# A minibinder against a deazaflavin-dependent oxidoreductase

The target is a deazaflavin-dependent oxidoreductase of the nitroreductase family, from Gammaproteobacteria. Its site combines an N-terminal helix, whose hydrophobic face is edged with basic side chains, and a neighbouring surface of loops and strands.

Target sequence: MADWQWVTRIHKAVFKATDGRLGGSLMGIPMVMMHTIGAKSGETRSIPVACYPHPEGLLVLASNNGGPKMPAWYYNMRAHPEFDIQFKREKRRVRAEQISEQERLQYWDAMSEINPRIVHYWHNAQAEHNRQIPVILLRTLEVLS

The binder has 63 residues, arranged as three helices and a C-terminal tail.

Starting binder sequence: LSPEDRARIIYALEHLVEYFNLDMTPEEAFDWLAEQVGDPDAMRRIASLLADPDFGAGDYFFQ

Here is the predicted structure of the unmutated complex.
Amino acid sequence: MADWQWVTRIHKAVFKATDGRLGGSLMGIPMVMMHTIGAKSGETRSIPVACYPHPEGLLVLASNNGGPKMPAWYYNMRAHPEFDIQFKREKRRVRAEQISEQERLQYWDAMSEINPRIVHYWHNAQAEHNRQIPVILLRTLEVLS
Amino acid sequence: LSPEDRARIIYALEHLVEYFNLDMTPEEAFDWLAEQVGDPDAMRRIASLLADPDFGAGDYFFQ
Repeated sequence: MADWQWVTRIHKAVFKATDGRLGGSLMGIPMVMMHTIGAKSGETRSIPVACYPHPEGLLVLASNNGGPKMPAWYYNMRAHPEFDIQFKREKRRVRAEQISEQERLQYWDAMSEINPRIVHYWHNAQAEHNRQIPVILLRTLEVLS
Repeated sequence: LSPEDRARIIYALEHLVEYFNLDMTPEEAFDWLAEQVGDPDAMRRIASLLADPDFGAGDYFFQ
């Protein structure tokens, strides 16, 4: 069975080494590089995450692939909700906001069409770990370049 | 690109090929990636990043 971490590692390496020229999507799913600020360390922690369109920015899921724990970046963004992201070659300053369940339902079908795996993640997080996956709006504050 | 660097990238691409069930070998994926990257220094950077066991370690994945 494919090693999940190696898939992430090769994608992140390609995106970083090409400064976003390559790796802006992975198998048709758009990807954003988030430069979150460590909740305790204050140091930048960069992580690629699938992203979805929103009129005011990008949506991301704190899915951790449907696993039992929130991803570390979820806690970092709660502690430091303003940070930089890169989508393809575009760099932005954003503010992260968890959206309501009503708004999640509004966008869920469109997100699921882009990446059907999120339905599986949602189900597994709830059914196996009693966890509802937060959906986060990365609201654009400023386009930096 | 050293034989070790090439092998490291191919090993990583094997996981990607298997995960997405792509109709290609890891060696063919390497050739495609090298052509798309087009920059030997960038290929060396990819290998260097993959050599660091802490790189990409975490609880995230593409979603």

Initially, the binder's first helix lies against the target's Trp6, Val7 and Ile10, its second meets Val14, Arg21 and Leu22, and its third covers Ala13 and Ala17. The tail runs past the target's Arg9 toward Leu26 and Met31. Each design is made from the best one so far, called the parent, and compared with it. All structures and binding effects here are computed rather than measured, and may be mistaken.

## Along the basic edge of the target helix

The first design has tyrosine in place of Leu50, alanine in place of Asp59 and lysine in place of Phe61. Predicted binding is greatly reduced, and the binder cannot be placed reliably. In the parent, Leu50 of the third helix rests on the target's Arg9, Ile10 and Ala13, while Phe61 in the tail covers its Trp4, Val7 and Thr8. Asp59 has no lasting partner. Added bulk or charge at these packed positions could be responsible, but the effects cannot be separated.

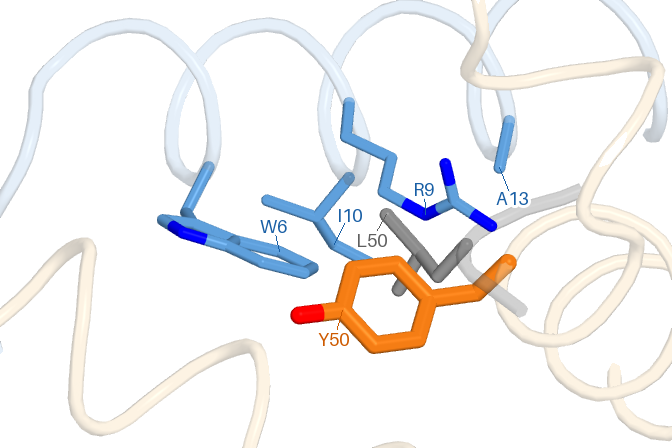
Tyrosine in place of Leu50, with the old side chain gray, the new one orange and the target's Trp6, Arg9, Ile10 and Ala13 blue. In every panel, a dashed line is a polar contact in that particular model; the description keeps to bonds found in a majority of the models.

With aspartate in place of Leu49 in the third helix, computed binding goes up. Leucine lies against the target's Ala13 and Lys16, whereas aspartate forms a salt bridge with that lysine. The charge pair apparently outweighs the packing lost here and at binder residues Val37, Leu50 and Phe61. Asp49 is carried forward.

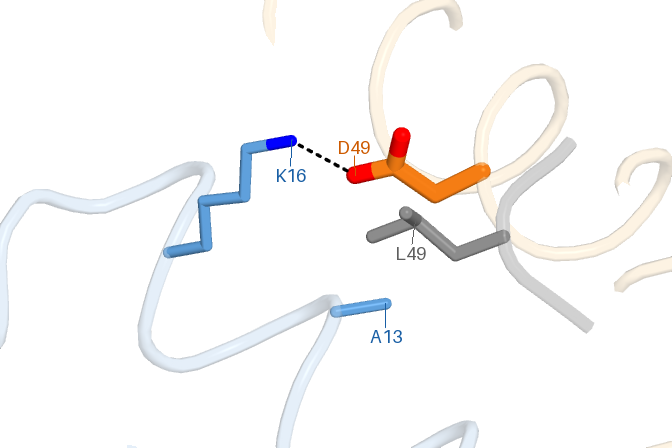
Aspartate in place of Leu49, beside the target's Ala13 and Lys16.

Glutamate in place of Gly56 in the tail leaves predicted binding essentially unchanged. Where glycine only grazes the target's Arg9 and Lys12, glutamate makes a backbone hydrogen bond to Lys12 and a salt bridge with the target's Arg45. However, the binder's Leu50 and Asp52 lose their backbone hydrogen bonds to Arg9, which may cancel the gain. The parent keeps glycine.

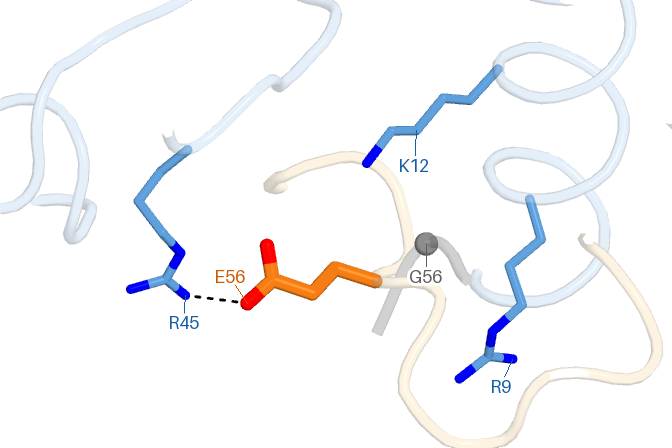
Glutamate in place of Gly56, with the target's Arg9, Lys12 and Arg45.

When the tail carries histidine in place of Tyr60, the modelled interface improves. Histidine preserves the contact with the target's Trp4 and adds packing and a hydrogen bond with Asn65, suggesting that a compact polar ring suits this spot. Nearby, the binder's Asp59 pairs with the target's Lys12, and Phe61 reaches the target's Leu26. His60 joins Asp49 in the parent.

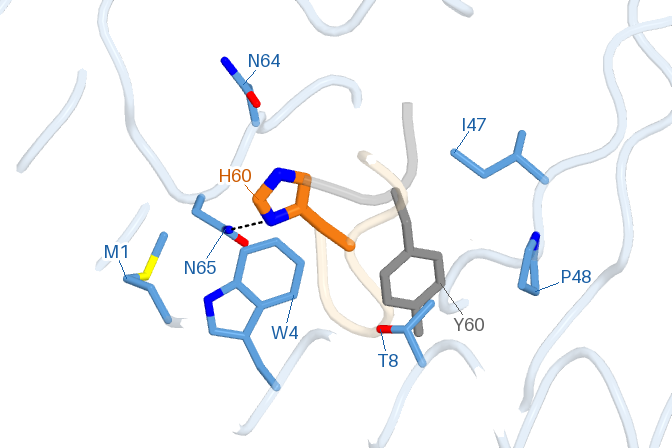
Histidine in place of Tyr60, among target residues including Trp4, Asn64 and Asn65.

The next design has glutamate in place of Asp49 and aspartate in place of Gly58, and computed binding goes down. Glu49 retains the salt bridge to the target's Lys16 and adds packing against it and Ala13. Asp58 gives up glycine's faint contact with the target's Gln5. These contacts do not readily explain the decline, although the tail may need the backbone freedom of glycine. Neither mutation is kept.

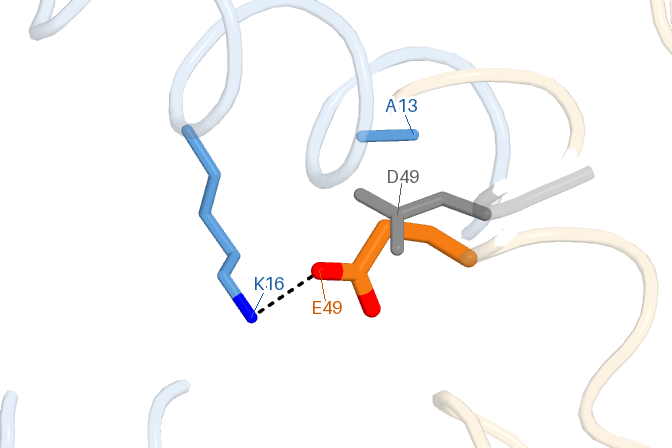
Glutamate in place of Asp49, beside the target's Ala13 and Lys16.

## The hydrophobic loop and its surroundings

One design combines leucine in place of Phe20, glutamate in place of Arg45 and tryptophan in place of Phe62. The modelled interface deteriorates sharply. In the first helix, Leu20 still meets the target's loop residues Leu26 and Met27 but misses Val7. In the tail, Phe62 had rested on the target's Leu26, Ile29 and Arg117, whereas Trp62 merely brushes Asn64, and His60 loses its hold on the target's Asn65. Glu45, in the third helix, gains a salt bridge with the target's Lys16, which does not rescue the combination.

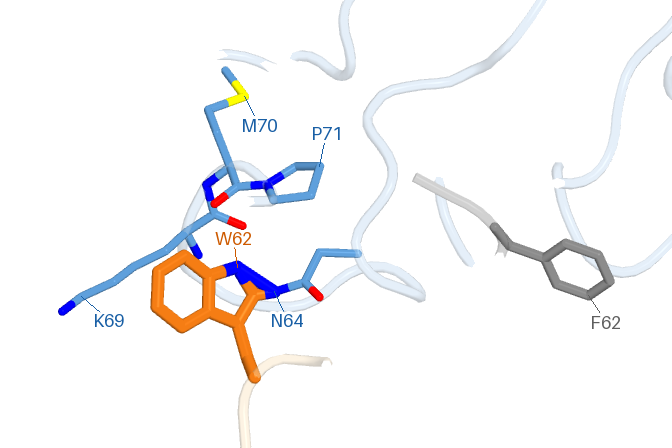
Tryptophan in place of Phe62 near the target's Asn64, Lys69, Met70 and Pro71, with the parent overlaid on the new pose.

With leucine in place of Phe20, valine in place of Met24 and tryptophan in place of Phe62, predicted binding is again greatly reduced. Binder position 24 lies in a loop and has no stable target contact before or after. Trp62 now reaches the target's Leu26 and Met31, though not Ile29 or Arg117. Once more the target's Val7 loses its contact with position 20, and its Asn65 parts from His60.

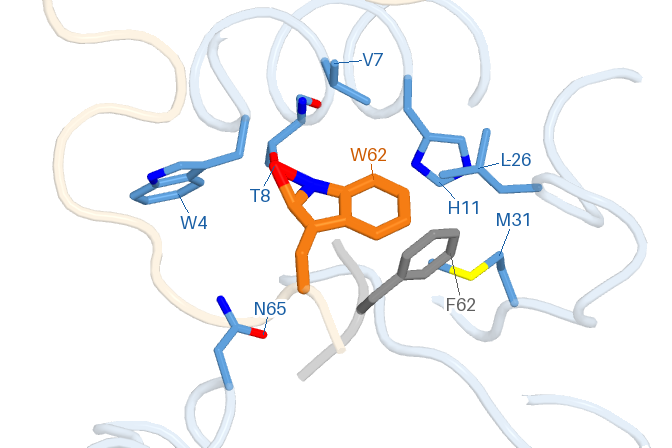
Tryptophan in place of Phe62, among target residues including Val7, Leu26 and Met31.

Another design has methionine in place of Phe20, phenylalanine in place of Leu22 and leucine in place of Phe62. Computed binding goes down steeply. Met20 misses the target's Val7, the loop residue at 22 leaves the target's Met27, and Leu62 retains only Leu26 of its former partners. His60 also separates from the target's Asn65. All the replacements are hydrophobic, so shape seems to matter as well as nonpolar character.

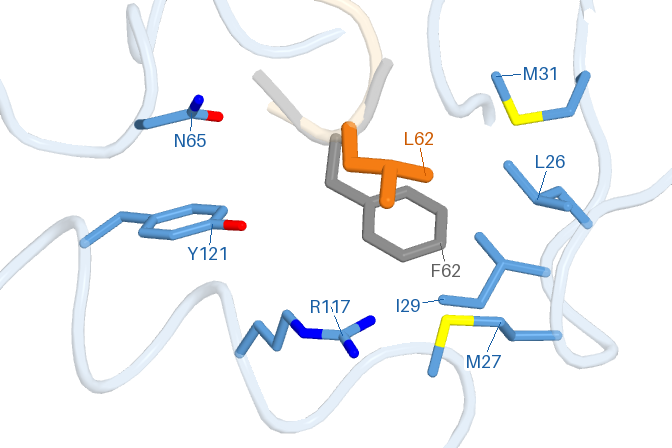
Leucine in place of Phe62, with target residues including Leu26, Ile29 and Arg117.

Pairing just leucine in place of Phe20 with tryptophan in place of Phe62 also greatly reduces predicted binding. Leu20 holds only the target's Met27, Trp62 moves to the target's Trp4 and Val49, and His60 again lets go of Asn65. The indole has different partners in each design containing Leu20, which suggests that it finds no settled seat in this background.

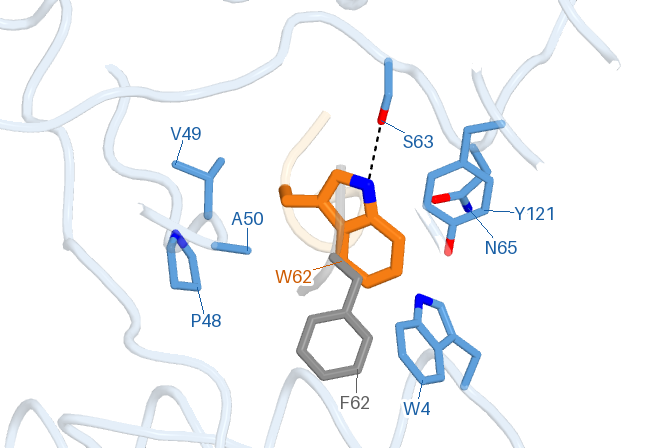
Tryptophan in place of Phe62 near the target's Trp4, Val49 and Ala50, with the parent overlaid on the new pose.

With leucine in place of Phe20 as the sole mutation, the modelled interface deteriorates. Leucine keeps the target's Leu26 and Met27 but loses Val7, and the binder's Tyr19 comes away from the target's Trp4. The phenyl ring probably serves to span the gap between the target's helix and loop. The loss is smaller than in the preceding design, implying that Trp62 adds a cost when it accompanies Leu20. Phe20 stays.

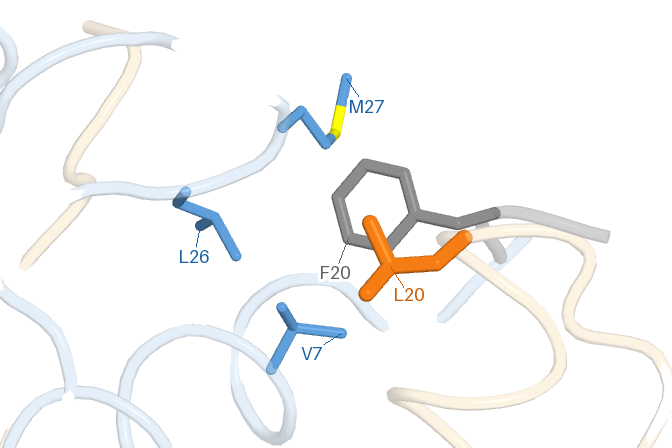
Leucine in place of Phe20, with the target's Val7, Leu26 and Met27.

Predicted binding is about the same with only glutamate in place of Arg45. The binder exchanges a hydrogen bond to the backbone of the target's Ala17 for packing on that residue and a salt bridge with Lys16. This charge reversal is not adopted, but it seems an unlikely cause of the large loss in the earlier design containing it.

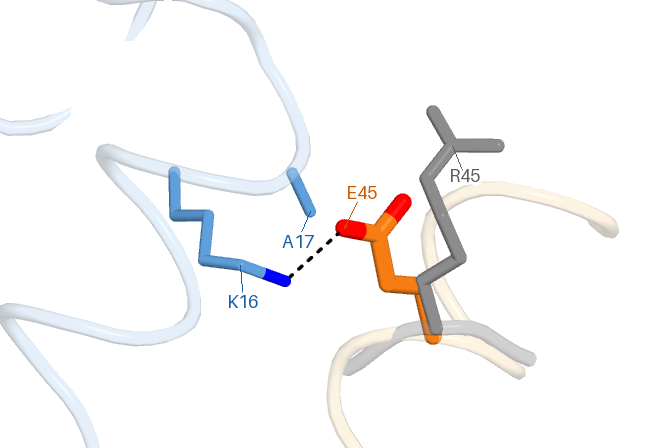
Glutamate in place of the binder's Arg45, beside the target's Lys16 and Ala17.

Alanine in place of Pro53, together with tyrosine in place of Phe62, lowers computed binding. Tail position 53 only skims the target's Arg9 in either form. Tyr62 leaves the target's Leu26, Ile29 and Arg117 for Met31, and His60 disengages from Asn65. The added hydroxyl may fit the hydrophobic patch poorly, though losing proline's rigidity could also contribute. The parent stands.

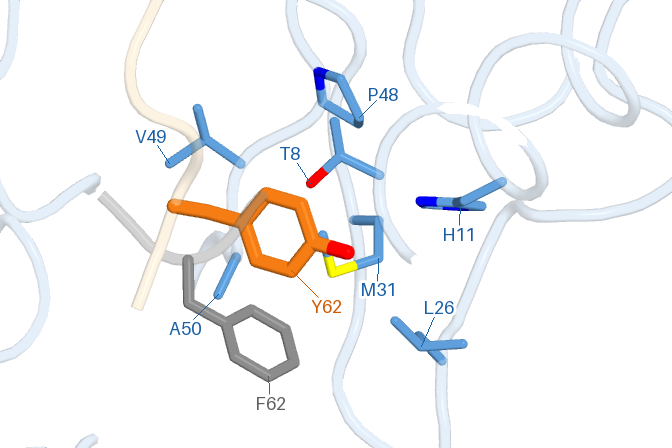
Tyrosine in place of Phe62 near the target's Leu26 and Met31, with the parent overlaid on the new pose.

## The binder's first and second helices

With tyrosine in place of Val37 in the second helix, the modelled interface deteriorates severely. Tyrosine keeps valine's contact with the target's Thr18 and its backbone hydrogen bond to Arg21, and also leans on that arginine. Yet the binder's adjacent Gln36 loses its own backbone hydrogen bond to Arg21. The large ring plausibly disturbs a close fit at this helix, and valine is retained.

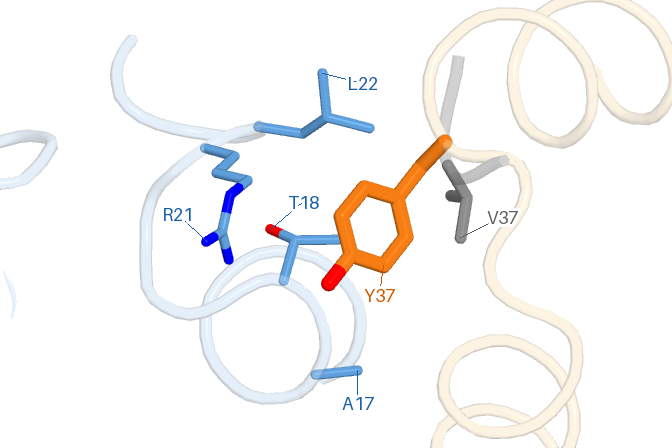
Tyrosine in place of Val37, with the target's Ala17, Thr18, Arg21 and Leu22.

A design with tyrosine in place of Leu13, aspartate in place of His15 and asparagine in place of Gln36 has reduced predicted binding. Local contacts offer little explanation: Tyr13 meets the target's Ile10 more fully, Asp15 stays on the target's Trp6, and Asn36 preserves the contacts with the target's Arg21 and Leu22. The cost may be indirect, since the binder's Val37 and His60 lose the target's Thr18 and Asn65, respectively. None of these mutations is carried forward.

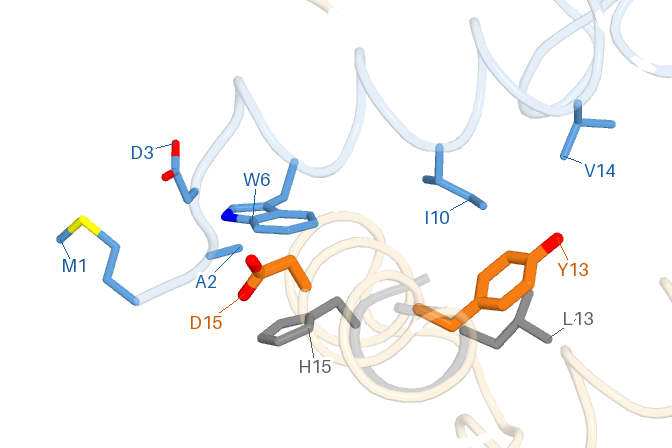
Aspartate in place of His15 and tyrosine in place of Leu13, with target residues including Asp3, Trp6 and Ile10.

## The tail and the flanking contacts

The next design has glutamate in place of Asn21, valine in place of Met24 and tryptophan in place of Phe62. Predicted binding is improved, and all three mutations pass into the parent. Neither loop position, 21 or 24, steadily touches the target before or after. Trp62 keeps the target's Leu26, Ile29 and Arg117 and extends over Met27 and Met31. Unlike the earlier tryptophan designs, this one retains Phe20, which may help seat the larger ring against the same target loop. An indirect contribution from Glu21 or Val24 remains possible.

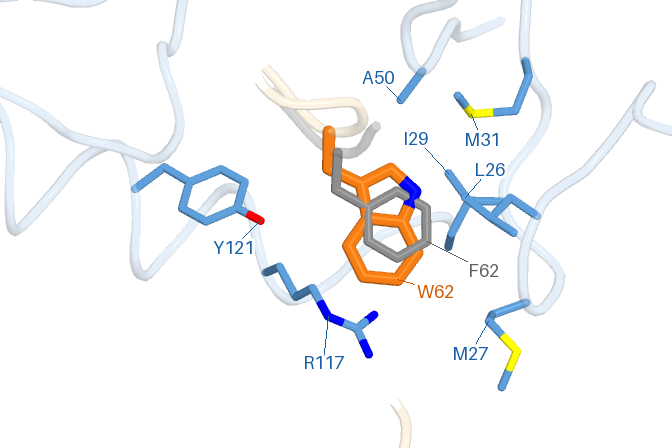
Tryptophan in place of Phe62, with target residues including Leu26, Met27, Ile29, Met31 and Arg117.

With phenylalanine in place of Arg45 and threonine in place of His60, computed binding goes up, and both are kept. Phe45 gives up the hydrogen bond to the target's Ala17 and scarcely contacts it. Thr60 leaves the target's Trp4 and Asn65 to rest on Pro71 and hydrogen-bond to Trp73. The tail rearranges with it: Phe61 moves from the target's Val7, Thr8 and Leu26 to Asn65 and Tyr121, while the backbone of Trp62 bonds to that of the target's Ala50. This new seating is the likelier source of the gain, although neither mutation is tested alone.

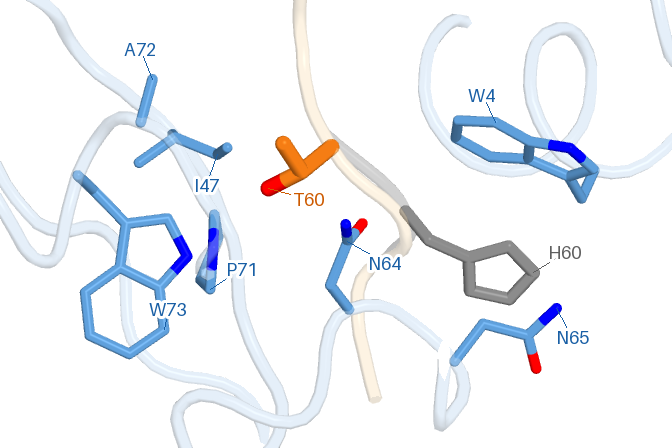
Threonine in place of His60, with target residues including Trp4, Asn65, Pro71 and Trp73.

Combining valine in place of Ala12, valine in place of Leu22 and serine in place of Asp49 greatly reduces predicted binding. Val12 still lies against the target's Trp6 and Ile10, but its bulk may shift the first helix, where His15 loses a hydrogen bond to the target's Asp3 and Tyr19 leaves the target's Val7. The shorter Val22 no longer reaches the target's Met27, and neutral Ser49 cannot form the salt bridge with its Lys16. Any of these could contribute, and the parent is retained.

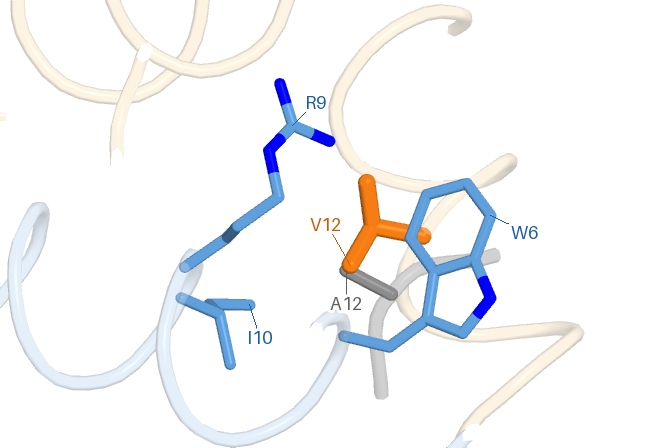
Valine in place of Ala12, with the target's Trp6, Arg9 and Ile10.

## The whole interface

The best design carries Glu21, Val24, Phe45, Asp49, Thr60 and Trp62. Its predicted binding is greatly improved over the starting binder, and its interface is modelled with confidence.

Final binder sequence: LSPEDRARIIYALEHLVEYFELDVTPEEAFDWLAEQVGDPDAMRFIASDLADPDFGAGDTFWQ

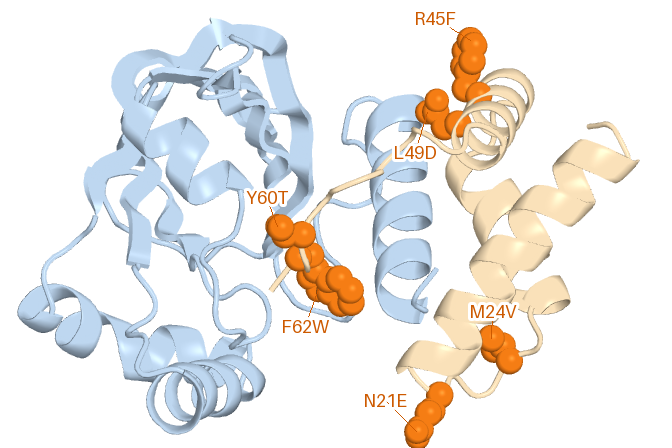
The final complex, with the target pale blue, the binder pale orange and the side chains that differ from the start as orange spheres.

Along the target's N-terminal helix, the predictions favor a close hydrophobic fit, supplied here by the binder's Ala12, Val37, Ile46 and Leu50, with backbone hydrogen bonds to the target's Arg9 and Arg21. At binder position 49 they favor aspartate, facing the target's Lys16. Additional salt bridges from positions 45 and 56 bring no clear computed benefit.

At the target's Leu26 and Met27, the favored arrangement is phenylalanine at binder position 20, leucine at 22 and phenylalanine or tryptophan at 62, with tryptophan succeeding only in designs that keep Phe20. Position 60 favors a hydrogen-bonding side chain smaller than tyrosine, such as histidine or, alongside Phe45, threonine. The predictions argue most directly against leucine at 20 and a bulky tyrosine at 37. Less directly, they disfavor combinations that disturb Leu50 and Phe61, pull position 22 off the target's Met27, or cost the tail its polar anchor at position 60.